The target was a sulfotransferase domain-containing protein from Actinomycetes, possibly a single domain of a larger chain. Its binding site combined loops with parts of helices and strands, and the binder was a nanobody (VHH) of 118 residues.

Target sequence: MRERVPAPVKRIVHFGSRSYGRITAPARMLPSFLICGGQRCGTTSLYRALSAHPVVLKAVLHKGVHYFDTSYHRGMAWYRGHFPLQRTAMKVEQRYGVPAQTFESSPYYMYHPHAVARIARDLPTVRLVVLVRDPVERAYSHHAHELARGFESEPSFAKVLALEPDRLRGQEERLLADPTYYSFAHQHHAYRARGEYARYLAEMAQRVGRERILVVESERFFTDPSSVYAEVLDFLDLPRSTPGLRPPQRPAPPRRDGRGRAP

Starting nanobody: EVQLVESGGGVVQPGGSLRLSCAASGFTFSRYPDAWYRQAAGIERELIASITPKGITAYVDSVKGRFTISRDNSENTMYLQMNSLRAEDTGLYYCARLYSWGPDYAYWGQGTLVTVSS

Folding the sequences together gives this model.
């Protein structure tokens, strides 16, 4: 007999956990860095490597909170409620002699028209980590990903690229005009547009400051993960040589067809 | 024991300058981010400037271009140079050494009062 958590029980657990987090928000950490994108550029592998670092504490429940893109109306207390208790951070600092850090990974932040401005305003000391990948490879992986999740119904990559201008027409304008508007197509069907990185990186540099942004080529991360991971640790003021710290495993690129084996 | 002692506060005319100091003891200075906070009457203590172990600084918009945070690892001291002071800069200024990010997650000094009066 397989153990499964029924859907109503999962909803009750998530509701209770978020309510507890919101009530305890004043006693919780705030993130000192964020992984902001790009989607399908290896952010999951980087998230896993950083989550294994002894002085890095991940957000409760989810790797990506999606506060600054789709849930901004919920307010800062809601956001802060997703992070570990400050007493946990204090125990980590006492054990290792290094300040604890916490983070989340929400790859839509890079692309969402309001997210970076919201981040810069609400987290004025935050550092951003961004992975960038060959735009064609990213788009192909993105299409396979959305097909596998049922958010895309067109199986032809060429056709979804042809559909994209019509699907995205007017969507960014509506997002800019109404901060509460949600665009399914903007979030899930921007296969080409999300790979046009220069505009989004320029916005980040303007709002946050170049010295607080690290941009990493995904291809380097896929082929030399130890060197890239060391570069990320240095950028984040995290020690490379801590007892019990393991180097990251060699990441694989996200699969093109969306199929994956369980690890 | 971690101790932080602020100094350099006082009364100054608008447009004037002050330099605040924060002497730290009790742990390795170069491993921790440091910050300055201020508290005006009737409001919560708010971050105004921070500096990371690698020397990366950040400022809130209201002080950007007028205030400079720095630190001297050999003297285990951090500074806040405040130029072009305004009446709204009046308040109690705290140095903080962050063992985690956020205002409730720091070792705090007792504060030094800055009064900008016209």

In the starting model, the binder's CDR1 lay against target Glu93 and Pro99. CDR2 covered target Thr125, Glu211, Arg212, Asp234 and Asp237, while CDR3 reached target Arg28, Ser32, Arg80, Gln86, Met90 and Glu93. All structures and binding outcomes described here were computed, and none came from experiment. Each variant was made from the best design up to that point, called the parent, and compared with it.

The first variant was A58W/D104Q. Binder Ala58, in CDR2, had rested against target Thr125 and Arg212, and Asp104, in CDR3, had formed a salt bridge with target Arg80. With both swaps in place, the binder was predicted to bind far worse, and the parent was retained. The variant could not be placed reliably on the target. A bulky indole may have crowded the space that alanine occupied, although the two swaps were not separated.

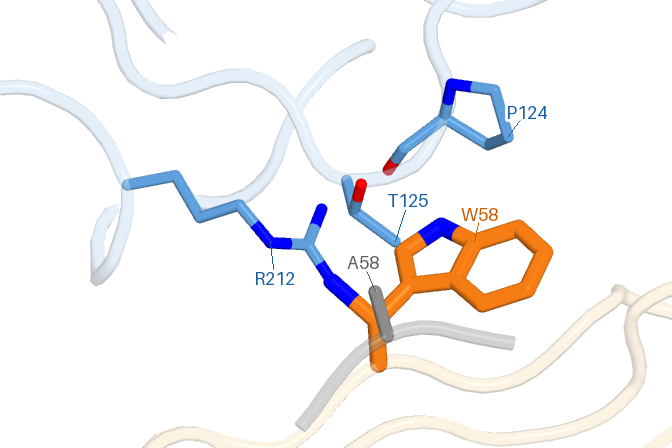
The A58W swap beside target Pro124, Thr125 and Arg212, with the old side chain in gray, the new one in orange and target residues in blue. These views use one predicted model apiece and draw its polar contacts as dashes; the text counts only contacts that most of the models share.

L98F changed a CDR3 leucine that had only grazed target Pro99. With this swap, the predicted affinity fell steeply, and the leucine stayed. No dependable complex emerged. So slight a contact did not explain the loss, though the rigid ring may have disturbed the base of the loop.

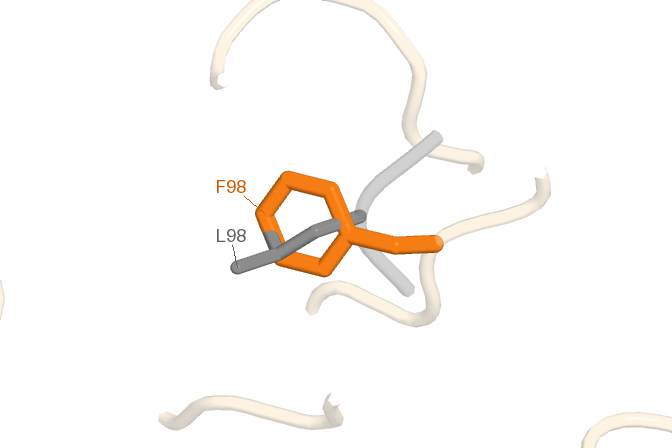
The L98F swap, with the variant superimposed on the parent's pose.

Y99V replaced the neighbouring CDR3 tyrosine, which had lain against the target's helical residues Met90 and Glu93. Following the swap, the binder was expected to bind far less tightly, and the variant was discarded. Its position on the target was uncertain. A short, branched valine probably could neither reach the helix nor support the loop as the aromatic ring had.

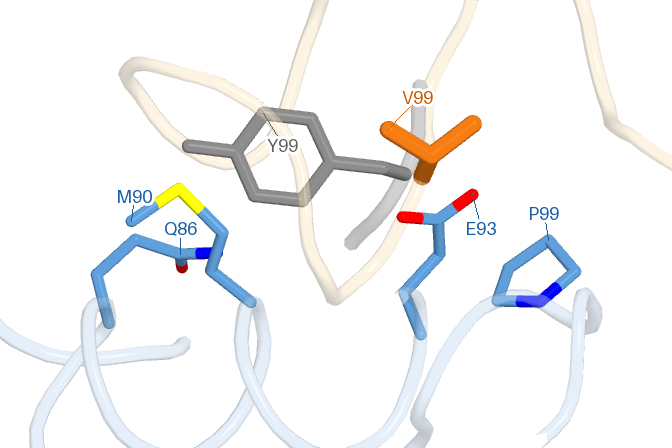
The Y99V swap overlaid on the parent's pose, with target Gln86, Met90, Glu93 and Pro99.

G102N added a side chain at a CDR3 glycine that had made no lasting contact with the target. With asparagine in place, the binder was predicted to bind better, and this variant became the parent. Asn102 hydrogen-bonded to target Gln86 and to the backbone of target Arg28. The pose also shifted, bringing binder Trp101 against target Pro99 and parting binder Tyr99 from target Glu93. The gain plausibly arose because an amide, able both to donate and to accept hydrogen bonds, engaged polar groups beyond the reach of glycine.

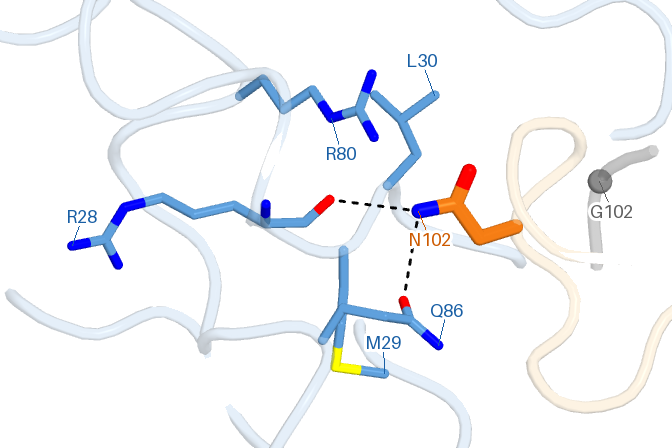
The G102N swap among target Arg28, Met29, Leu30, Arg80 and Gln86.

D104G removed the CDR3 carboxylate that had paired with target Arg80. With this swap, the computed affinity stayed about where it was, and the parent was kept. Gly104 held no steady contact, but binder Asn102 now lay against target Met29 and Leu30 and hydrogen-bonded to the latter's backbone. Either the salt bridge had contributed little, as is common for solvent-exposed ion pairs, or the new contacts offset its loss.

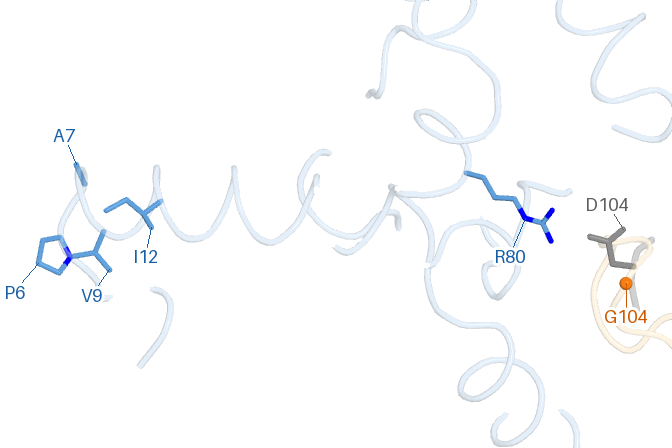
The D104G swap, shown with target Pro6, Ala7, Val9, Ile12 and Arg80.

Y107L altered the end of CDR3, where the tyrosine had had no persistent partner on the target. Following this swap, the binder was expected to bind far more tightly, and the variant, now carrying G102N/Y107L, became the parent. Leu107 had no persistent partner either, and binder Trp101 lost its contact with target Pro99. The contacts did not account for the gain, which may have come from an effect on loop conformation.

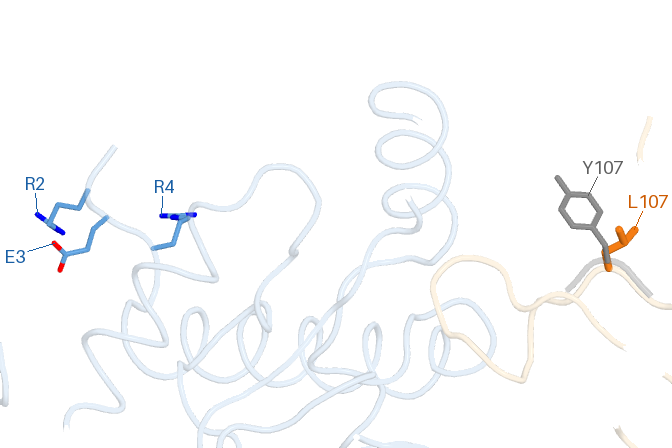
The Y107L swap, shown with target Arg2, Glu3 and Arg4.

P53R exchanged the CDR2 proline that had sat against target Asp237. With arginine in place, modelled binding was far worse, and the proline was retained. Arg53 kept the contact and added a salt bridge to that aspartate, while binder Lys54 gained one to target Asp234 and binder Leu47 met target Pro124. However, Lys54 lost its contact with target Phe235 and the hydrogen bond from its own backbone to target Asp237, and binder Tyr32 no longer packed against target Glu93. Proline may have held CDR2 in a shape worth more than the added ion pairs.

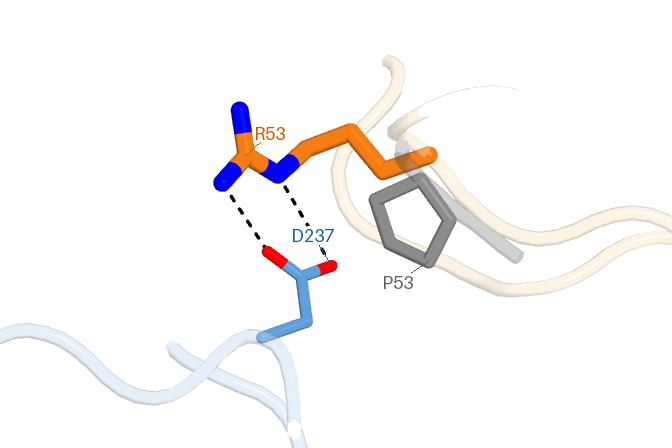
The P53R swap next to target Asp237.

W101S replaced the CDR3 tryptophan that had contacted target Ser32, Gln101, Arg127 and Asp237. With serine there, the predicted affinity dropped sharply, and the parent stood. The model gave no trustworthy arrangement of the two chains. Serine presumably offered too little surface to span the strand and loop residues covered by the indole.

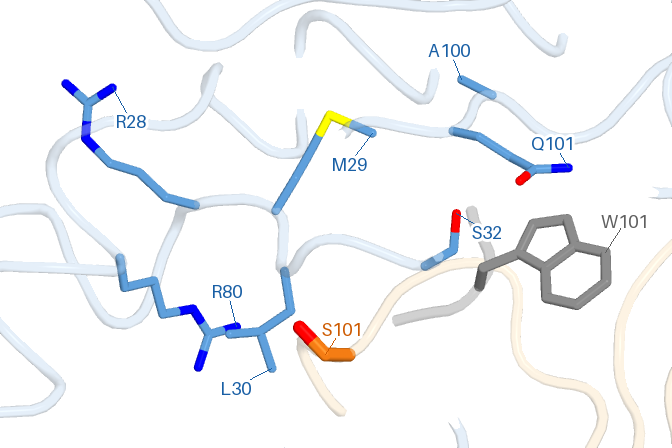
The W101S swap overlaid on the parent's pose, with target Arg28, Met29, Leu30, Ser32, Arg80, Ala100 and Gln101.

N102D converted to an acid the CDR3 amide that had hydrogen-bonded to the backbone of target Arg28 and had both touched and hydrogen-bonded to target Gln86. Following the swap, the binder was predicted to bind far less tightly, so asparagine remained. No reliable pose was obtained. Aspartate has nearly the same shape but is charged, and its side chain cannot donate a hydrogen bond, which suggested a need for a neutral donor here.

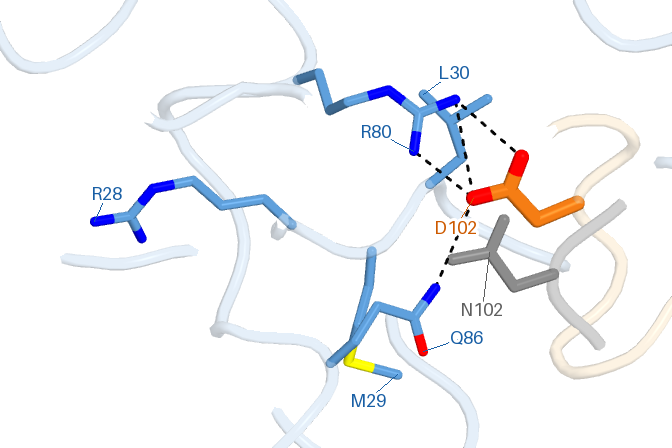
The N102D swap among target Arg28, Met29, Leu30, Arg80 and Gln86.

K54Q changed a CDR2 lysine that had lain along target Asp234, Phe235 and Asp237, hydrogen-bonding to the backbone of Asp234 and, through its own backbone, to Asp237. With glutamine in place, the binder was expected to bind far worse, and the swap was dropped. The complex could not be modelled with confidence. This acidic patch probably favored the positive charge and long aliphatic stem of lysine.

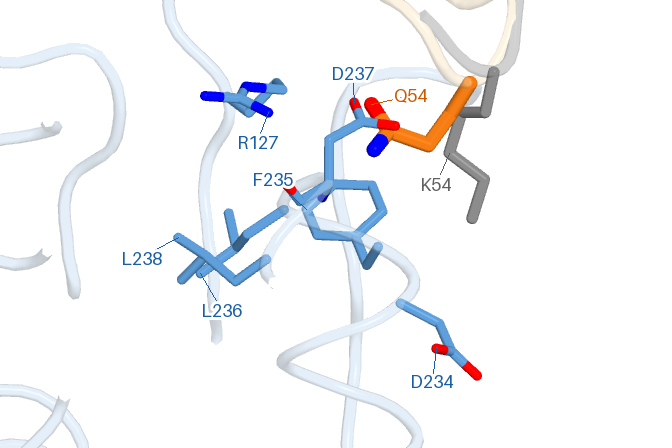
The K54Q swap overlaid on the parent's pose, with target Arg127 and Asp234 through Leu238.

I56L/W101N altered two loops together. In CDR2, Ile56 had packed against target Glu211, Arg212 and Phe235, and in CDR3, Trp101 had covered target Ser32, Gln101, Arg127 and Asp237. With this pair, the computed affinity fell a long way, and neither swap was kept. There was no credible pose to inspect. Loss of the indole could have sufficed, so the effect of leucine remained unknown.

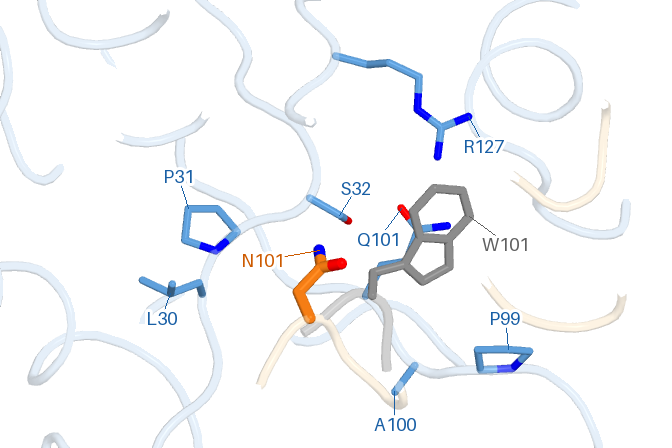
The W101N swap of the I56L/W101N variant, with target Leu30, Pro31, Ser32, Pro99, Ala100, Gln101 and Arg127.

W101N was also made alone, removing the same tryptophan from the same target patch while leaving binder Ile56 intact. Following this swap, the binder was predicted to hold the target far less tightly, and the parent was unchanged. Its placement was again unresolved. W101N was thus enough to cause a large loss, and together with W101S it implied that small polar residues could not stand in for the broad ring.

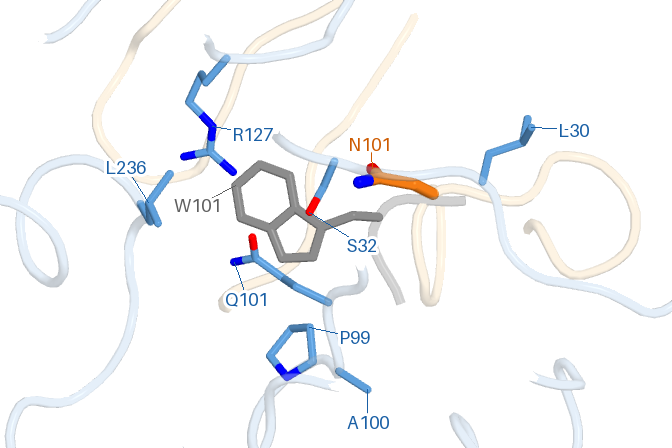
The single W101N swap, with target Leu30, Ser32, Pro99, Ala100, Gln101, Arg127 and Leu236.

S50D/K54E introduced two acids into CDR2. Binder Ser50 had just brushed target Thr125, whereas binder Lys54 had engaged target Asp234, Phe235 and Asp237. With both in place, modelled binding was far worse, and the variant was set aside. No convincing complex was found. Repulsion between Glu54 and the target's aspartates was a likely contributor, although neutral glutamine had also fared badly there and a role for binder Asp50 could not be excluded.

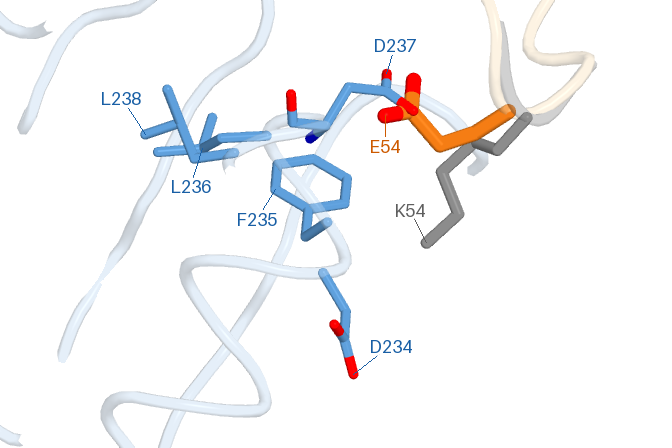
The K54E swap overlaid on the parent's pose, with target Asp234 through Leu238.

D34M/D104Y replaced Asp34 in CDR1, which had made no stable target contact, and Asp104 in CDR3, the partner of target Arg80. With these swaps, the predicted affinity rose, and both were carried forward. Tyr104 gave up the salt bridge and settled against target Leu30, while binder Met34 made no stable contact. Binder Asn102 and Tyr105 lost their hydrogen bonds to the backbones of target Arg28 and Pro26, respectively. Nonpolar packing by the new tyrosine may have helped, as may an indirect effect of the methionine, but neither swap was tested alone.

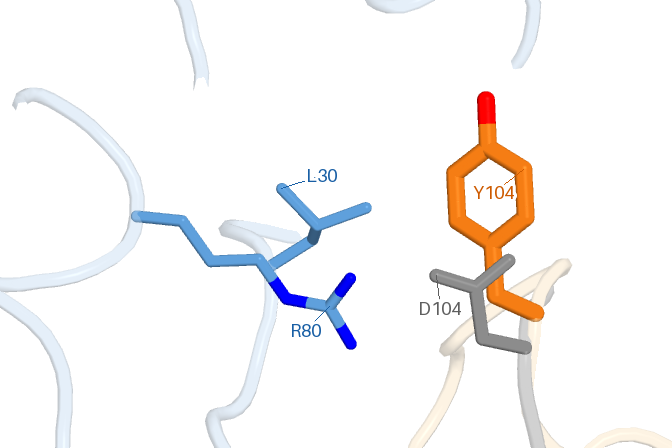
The D104Y swap beside target Leu30 and Arg80.

The best design of the series therefore carried D34M/G102N/D104Y/Y107L. It was predicted to bind far better than the starting nanobody, and its interface was modelled with confidence.

Final nanobody: EVQLVESGGGVVQPGGSLRLSCAASGFTFSRYPMAWYRQAAGIERELIASITPKGITAYVDSVKGRFTISRDNSENTMYLQMNSLRAEDTGLYYCARLYSWNPYYALWGQGTLVTVSS

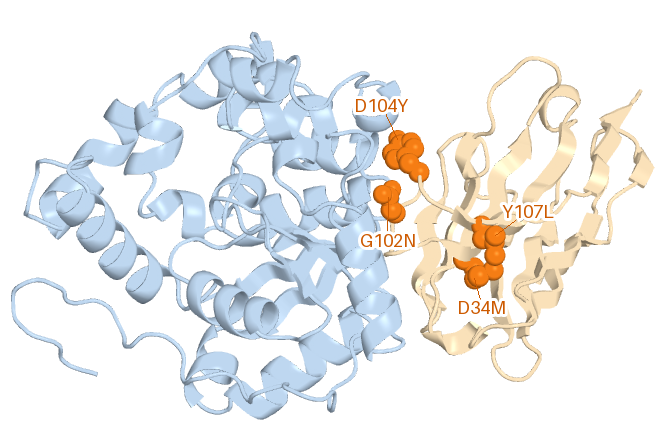
The whole final complex, with the target in pale blue, the binder in pale orange and side chains that differ from the start as orange spheres.

Taken together, the predictions favored an interface carried mainly by CDR2 and CDR3. In CDR2, they favored a rigid Pro53 and a long, cationic Lys54 against target Asp234 and Asp237. Beside these, binder Ile56 packed against target Glu211, Arg212 and Phe235, and the small binder Ala58 against target Thr125 and Arg212, although neither position was varied alone. CDR1 added hydrogen bonds from Arg31 to the backbone of target Gly97 and from Tyr32 to target Glu93.

In CDR3, the predictions favored a large aromatic Trp101 over target Ser32, Pro99, Gln101, Arg127 and Asp237, and a neutral amide at position 102. That amide joined binder Ser100 and Tyr105 around target Gln86. Binder position 104 did not need an acid and accepted tyrosine, at least alongside Met34. Leucine was preferred to the aromatic residues tried at binder positions 98 and 107, and tyrosine to valine at 99, although none of these was a principal contact in the final model.

The changes to avoid, according to the models, were small polar residues at binder position 101, an acid at 102, loss of the lysine at 54, and trading Pro53 for arginine, even with the salt bridges that this added.